# Fitting a minibinder to an HPt domain

How do you grip a surface where oily methionines and phenylalanines sit beside charged arginines and glutamates? A binder has to cover the first group without stranding the second. The target here is an HPt domain-containing protein from Eubacteriales, possibly just one domain of it, and the binder has 83 residues. Every structure and binding verdict below is computed, and none is measured.

Target: MDSQIKAGLMAAGVDVDEALERFMGSEAMLSRFLKKFPADQGFAALTAALEAGDHEGAVNAAHTLKGLCGNLSIKPLFTGFDRQVALMRAGDWDGAAAMMPQLTEDYNRALEAILTLD

Starting binder: SPEADWVERIIEGIKKKKSFEDALKMLKKSKGLIIAMVKTLDKEEKEELLEQIKEGLKEAKEEGNDIAAEIIEKFINIFKEGE

This is the structural model for those sequences.
């Protein structure tokens, strides 16, 4: 992997070494999965569900995003969605919604770095 | 294919582990990604990759590598979860 691309991903919160470990060192597979991230509809679905008061949809979207970010080692998002799911399951919907500004910032940072793979 | 290459890397990684716990930990770290990969595959691709894994199981048994054989069976089960 290009050292400048790797550094950009790491600065955006992607633990590239951990992610490569999951792919057994396959940079081609890591790149393939990261390139699918921009097309993922989970964050838009999460945002829409929270705005609509769709609690079941929101927890499903956040839980799916947690898994995706965990698998790709996008650590700030994994931690954020993990906490957000816990708040939702505890019934703290205001707390879950209050996390969205920081999650959006972290999401956009990761998205920007991933788009440089193209 | 990058998928076939990754599957082969998983099989070879399992065969090289000296303990059941280390082999299992390695496989579990990749579980979510294996399932995600399988969901993107068409029927022919699924059949080809599953056959590759089954061939790896056969080879592990022939080599007497009992740890690898047991973990590759778990790999087959994870692959089937993605179907």
């Amino acid at each position: 992997m290009d050292s400048q691309i790797k550094a950009g991903l790491m600065a955006a919160g992607v633990d590239v070494d951990e992610a490569l470990e999951r792919f057994m060192g396959s940079e081609a597979m890591l790149s393939r999965f990261l390139k699918k991230f921009p097309a993922d509809q989970g964050f838009a679905a999460l945002t829409a569900a929270l705005e609509a008061g769709d609690h079941e949809g929101a927890v499903n979207a956040a839980h799916t995003l947690k898994g995706l970010c965990g698998n790709l080692s996008i650590k700030p998002l994994f931690t954020g969605f993990d906490r957000q799911v816990a708040l939702m399951r505890a019934g703290d919907w205001d707390g879950a919604a209050a996390m969205m500004p920081q999650l959006t910032e972290d999401y956009n940072r990761a998205l920007e770095a991933i788009l440089t793979l193209d | 294919s990058p998928e076939a290459d990754w599957v082969e890397r998983i099989i070879e990684g399992i065969k090289k582990k000296k303990s059941f716990e280390d082999a299992l930990k390695m496989l579990k770290k990749s579980k979510g990604l294996i399932i995600a990969m399988v969901k993107t595959l068409d029927k022919e691709e699924k059949e080809e990759l599953l056959e590759q894994i089954k061939e790896g199981l056969k080879e592990a048994k022939e080599e007497g590598n009992d740890i690898a054989a047991e973990i590759i069976e778990k790999f087959i089960n994870i692959f089937k979860e993605g179907e």

The starting binder, our initial lead, meets the target with helices 1 and 2. Each mutant is built on the current lead and compared with it.

## P2M/K29E

Binder Pro2, in helix 1, rests on target Ala28, Met29 and Arg32, while Lys29, in helix 2, forms a salt bridge with target Glu21. This mutant comes out behind in the prediction. Met2 keeps the same neighbors, but the bridge is gone, and Glu29 may be repelled by the target's like charge.

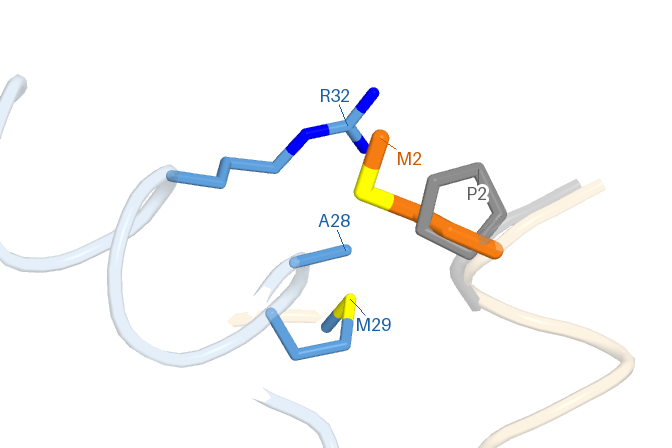
P2M beside target Ala28, Met29 and Arg32, with the old side chain gray, the new one orange and target residues blue. Only one of the repeated predictions is pictured each time, with dashes for its possible hydrogen bonds; some don't hold up in repeat predictions, and the text doesn't count them.

## I10V/L33Y

Binder Ile10, in helix 1, grazes target Met24, and Leu33, in helix 2, lies against target Arg22, Phe23, Phe33 and Asn71. Predicted binding is sharply reduced, and no reliable pose emerges. Tyrosine may be too bulky here, though Val10 could contribute.

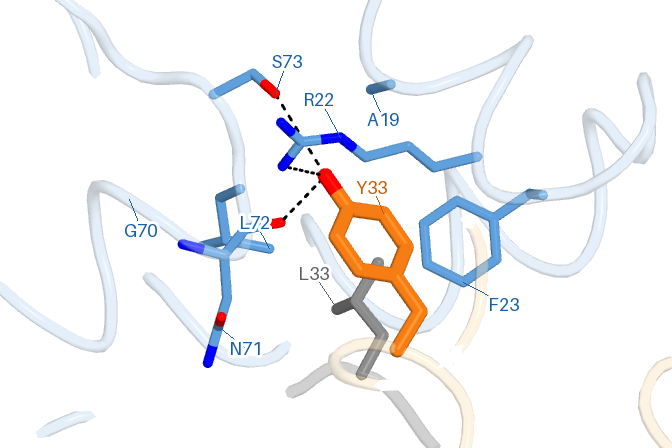
L33Y among target Arg22, Phe23, Asn71 and Leu72.

## P2I/W6F

Binder Pro2 touches target Ala28, Met29 and Arg32. Trp6, a turn along, covers target Phe23, Met24 and Met29 and hydrogen-bonds to the Phe23 backbone. Predicted binding is improved, and both changes carry forward. The new residues keep the same packing partners, although that hydrogen bond is lost and binder Glu3 leaves target Met29. The contacts don't explain the gain, but they suggest that nonpolar coverage matters more than the bond.

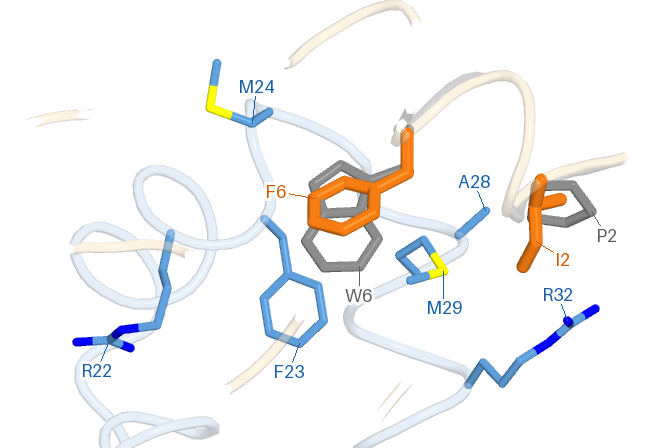
W6F and P2I against target Phe23, Met24, Ala28, Met29 and Arg32.

## R9T/L33G

In helix 1, binder Arg9 lies along target Met24 and Ser26 and hydrogen-bonds to the Met24 backbone. Leu33 contacts target Arg22, Phe23 and Phe33. The prediction puts this mutant far behind. Thr9 keeps only its packing on target Met24, and Gly33 hardly reaches the surface. Glycine probably leaves a cavity and may also loosen the helix.

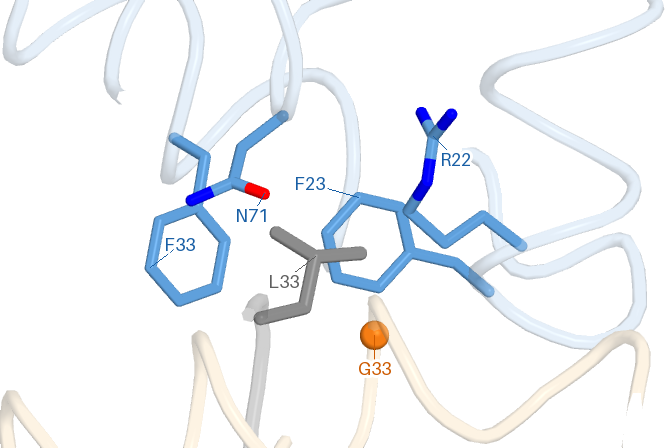
L33G facing target Arg22, Phe23, Phe33 and Asn71.

## S30W/A36M

In helix 2, binder Ser30 hydrogen-bonds to the target's Arg22 backbone, and Ala36 touches target Phe33. Predicted binding drops steeply. Trp30 trades the bond for packing on target Arg22 and Met24, and Met36 extends to target Lys36, Leu68 and Leu72. Meanwhile binder Phe6 loses target Phe23, and binder Met26 loses target Met24. The added bulk seems to shift the binder off its seat.

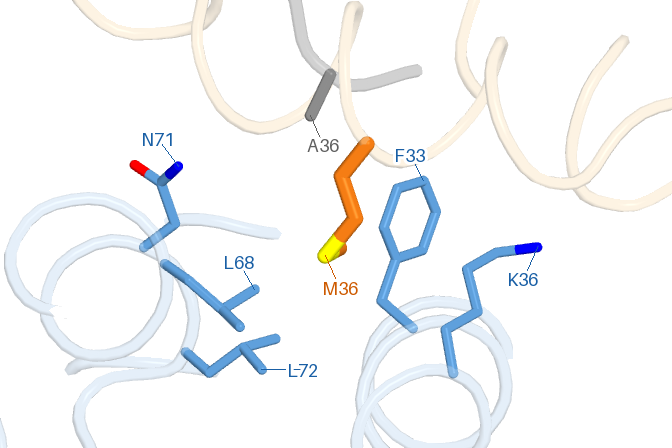
A36M near target Phe33, Lys36, Leu68 and Leu72.

## I10T/K29M

Binder Ile10 only brushes target Met24, and Lys29 pairs with target Glu21. The mutant comes out ahead in the prediction and becomes the current lead. Thr10 now settles against target Met24. Binder Met29 lies along target Glu18, Glu21 and Arg22, with a backbone hydrogen bond to Arg22. The salt bridge is evidently dispensable: charged side chains have nonpolar stems, which methionine may exploit without the repulsion glutamate would face. Either change could supply the gain.

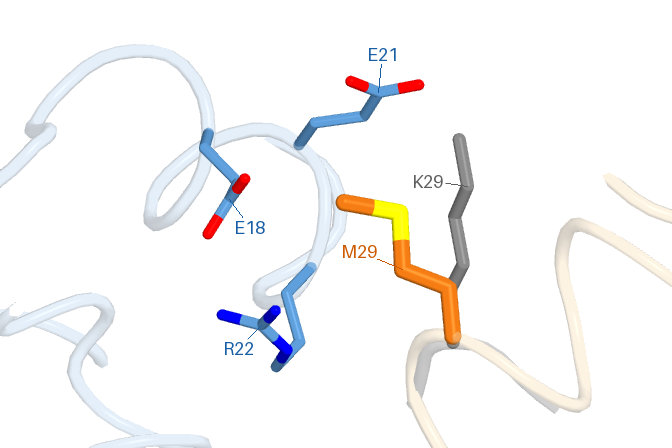
K29M alongside target Glu18, Glu21 and Arg22.

## E3R/L33H

Binder Glu3 forms a salt bridge with target Arg32, and Leu33 now sits against target Arg22, Phe23, Met29 and Phe33. This pair falls far behind in the prediction, with no dependable pose. Plausibly, Arg3 repels the target's arginine while histidine brings polar atoms into an oily patch.

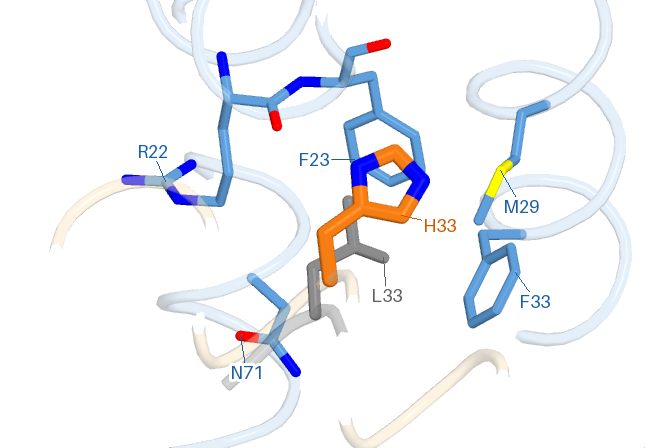
L33H overlaid on the earlier design's pose, near target Arg22, Phe23, Met29 and Phe33.

## F6L/R9K

Binder Phe6 covers target Phe23, Met24 and Met29, and Arg9 bonds to the target's Met24 backbone. Conservative as the changes look, predicted binding is greatly reduced. Leu6 keeps the same partners, but Lys9 loses the bond and scarcely meets Met24. Binder Leu33 also slips off target Met29 and Phe33. The flat faces of phenylalanine and arginine may both be hard to replace.

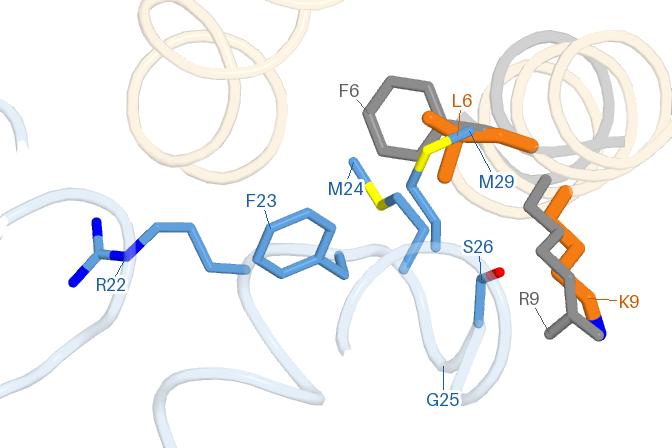
F6L and R9K by target Phe23, Met24, Ser26 and Met29.

## F6I/L33K

Binder Phe6 and Leu33 both contact target Phe23 and Met29, from different helices. The mutant lands far behind in the prediction, and its placement is uncertain. Burying lysine's charge is probably costly, and isoleucine offers no aromatic face.

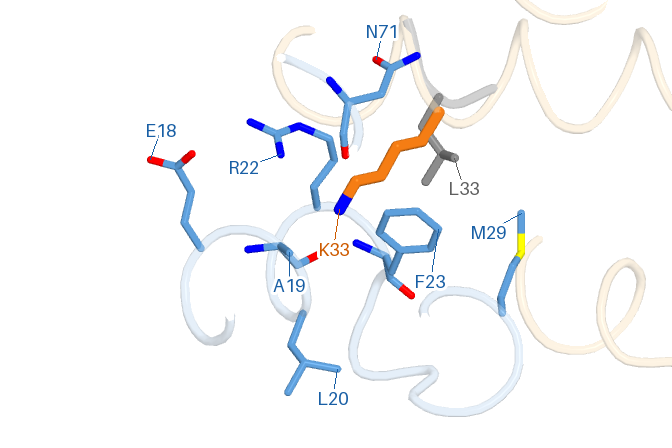
L33K overlaid on the earlier design's pose, near target Arg22, Phe23, Met29 and Asn71.

## D5P/M26Q

Binder Asp5, in helix 1, skims target Ser26, and Met26, in helix 2, leans on target Met24. A large loss in predicted binding follows, without a trustworthy pose. Proline may distort the helix, and glutamine is a more polar partner for the target's methionine.

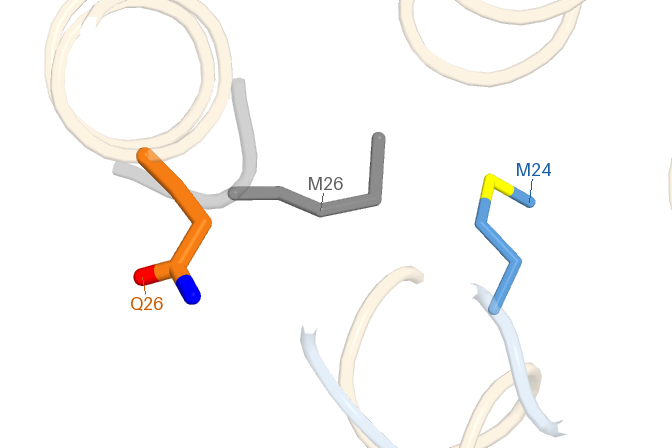
M26Q next to target Met24.

## M26R/M37Y

Binder Met26 and Met37, both in helix 2, touch target Met24 and Met29 respectively. Predicted binding is much reduced, and the model finds no convincing arrangement. A charge and a hydroxyl may be poor matches for these nonpolar partners.

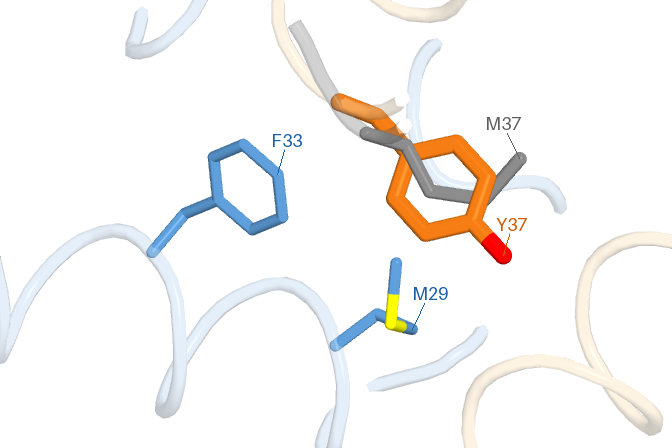
M37Y near target Met29 and Phe33.

## L33V/M37F

Binder Leu33 contacts target Arg22, Phe23, Met29 and Phe33, and Met37 rests on target Met29. Here the prediction puts the mutant ahead, making it the current lead. Val33 packs against target Arg22, Phe23 and Asn71, keeping the backbone hydrogen bond to Asn71, while Phe37 covers target Met29. Binder Arg9 adds a bond to the target's Gly25 backbone, and Ser30 nestles against target Arg22. A smaller side chain and a larger one, a turn apart, may complement each other, but neither is tested alone.

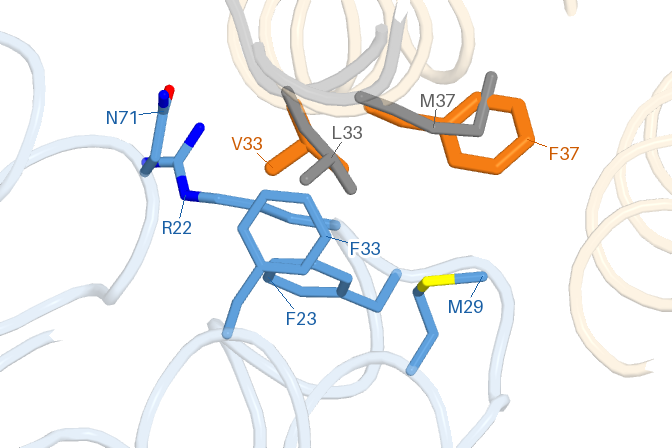
L33V and M37F with target Arg22, Phe23, Met29, Phe33 and Asn71.

## F6H/A36L

Binder Phe6 sits on target Phe23, Met24 and Met29, while Ala36 just grazes target Phe33 and Asn71. Predicted binding falls heavily, leaving no credible pose. Histidine's ring may be too polar, and leucine may crowd position 36.

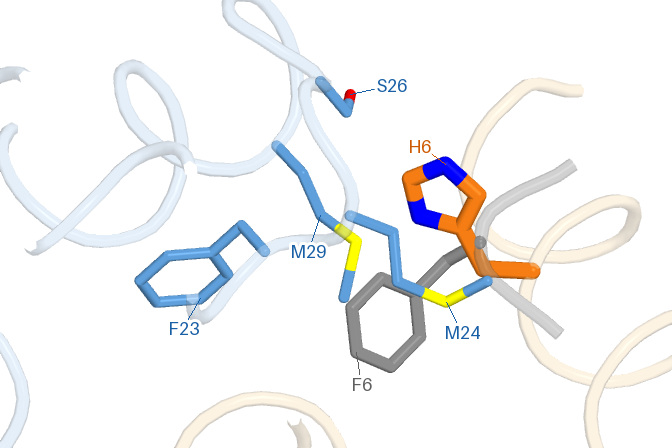
F6H among target Phe23, Met24, Ser26 and Met29.

## F6N/F37Y

Binder Phe6 and Phe37 share target Met29 as a partner. In the prediction this mutant trails badly, and its pose is unresolved. Both changes add polar groups that would probably have to shed water with little in return.

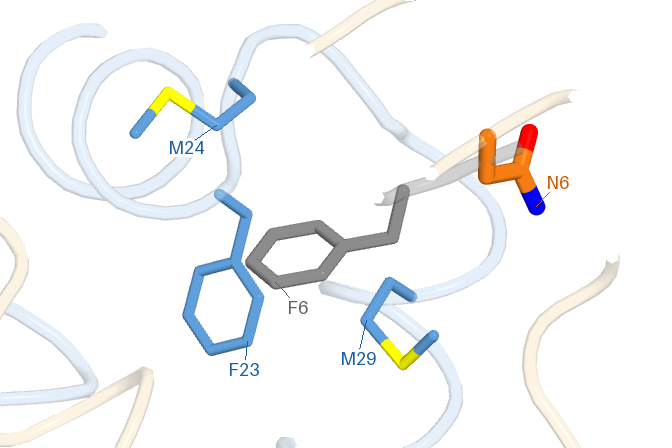
F6N overlaid on the earlier design's pose, by target Phe23, Met24 and Met29.

## R9S/A36T

Binder Arg9 hydrogen-bonds to the target backbone at Met24 and Gly25, and Ala36 lightly touches target Phe33 and Asn71. Predicted binding is reduced. Thr36 packs on target Phe33 and bonds to Asn71, but Ser9 barely reaches the target's loop. Losing arginine's bonds likely outweighs the new contacts.

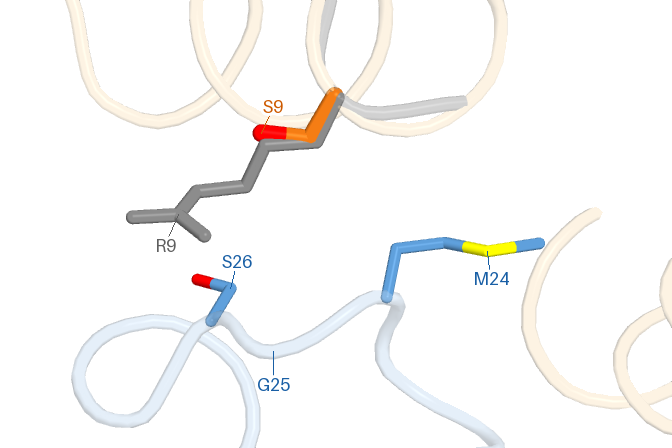
R9S opposite target Met24, Gly25 and Ser26.

## G32H/V33W

Binder Gly32 and Val33 both make backbone hydrogen bonds to target Asn71, and Val33 also packs on target Arg22 and Phe23. The mutant comes out far behind in the prediction. His32 rests on target Asn71, and Trp33 spreads across target Phe23, Phe33, Asn71 and Leu72. However, binder Met29 loses its bond to target Arg22, and Ser30 its packing there, suggesting that the bulk pries helix 2 away.

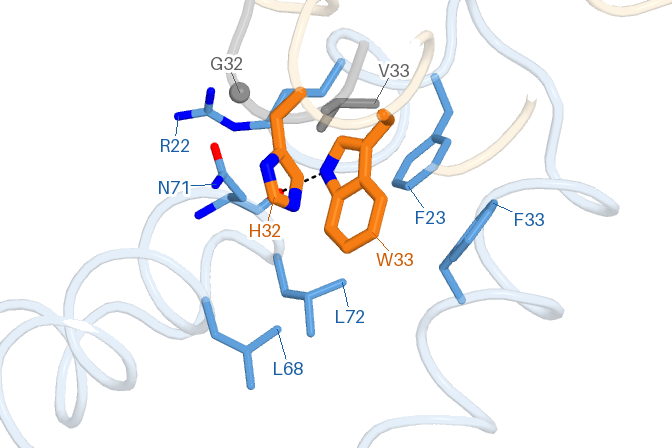
V33W and G32H near target Phe23, Phe33, Asn71 and Leu72.

## What this target wants

The best design carries P2I/W6F/I10T/K29M/L33V/M37F. Its modelled interface is confident, and its predicted binding is far better than the starting binder's.

Final binder: SIEADFVERTIEGIKKKKSFEDALKMLKMSKGVIIAFVKTLDKEEKEELLEQIKEGLKEAKEEGNDIAAEIIEKFINIFKEGE

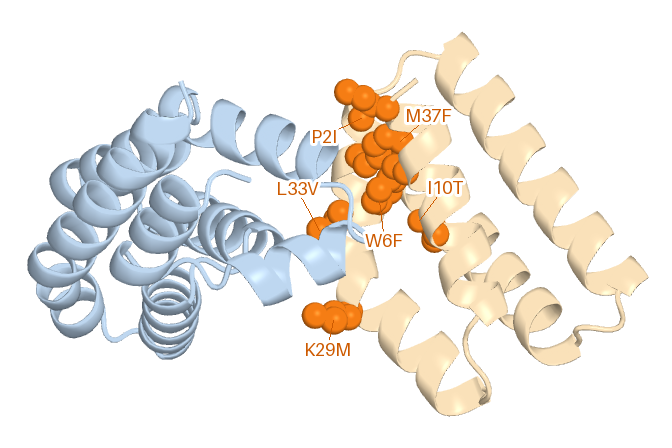
The whole complex, with the target pale blue, the binder pale orange and side chains that differ from the start as orange spheres.

Because the changes come in pairs, preferences at single positions are inferences. The predictions favor nonpolar cover over target Phe23, Met24 and Met29: on the binder, phenylalanine at 6 and 37, methionine at 26, and a compact aliphatic residue such as valine at 33. Toward the edges they favor binder Ile2 beside target Ala28, Thr10 against target Met24, and binder Met29 along the target's Glu18, Glu21 and Arg22.

The favored polar contacts are specific: binder Arg9 to the backbone of the target's Met24–Gly25 loop, Ser30 to the target's Arg22 backbone, and Glu3 to target Arg32. The predictions argue against polar or charged replacements at binder positions 6, 26, 33 and 37, like charges facing each other, proline at 5, and glycine at 33. They also favor keeping binder positions 30, 32, 33 and 36 small, since the new contacts of bulky residues there come with losses elsewhere.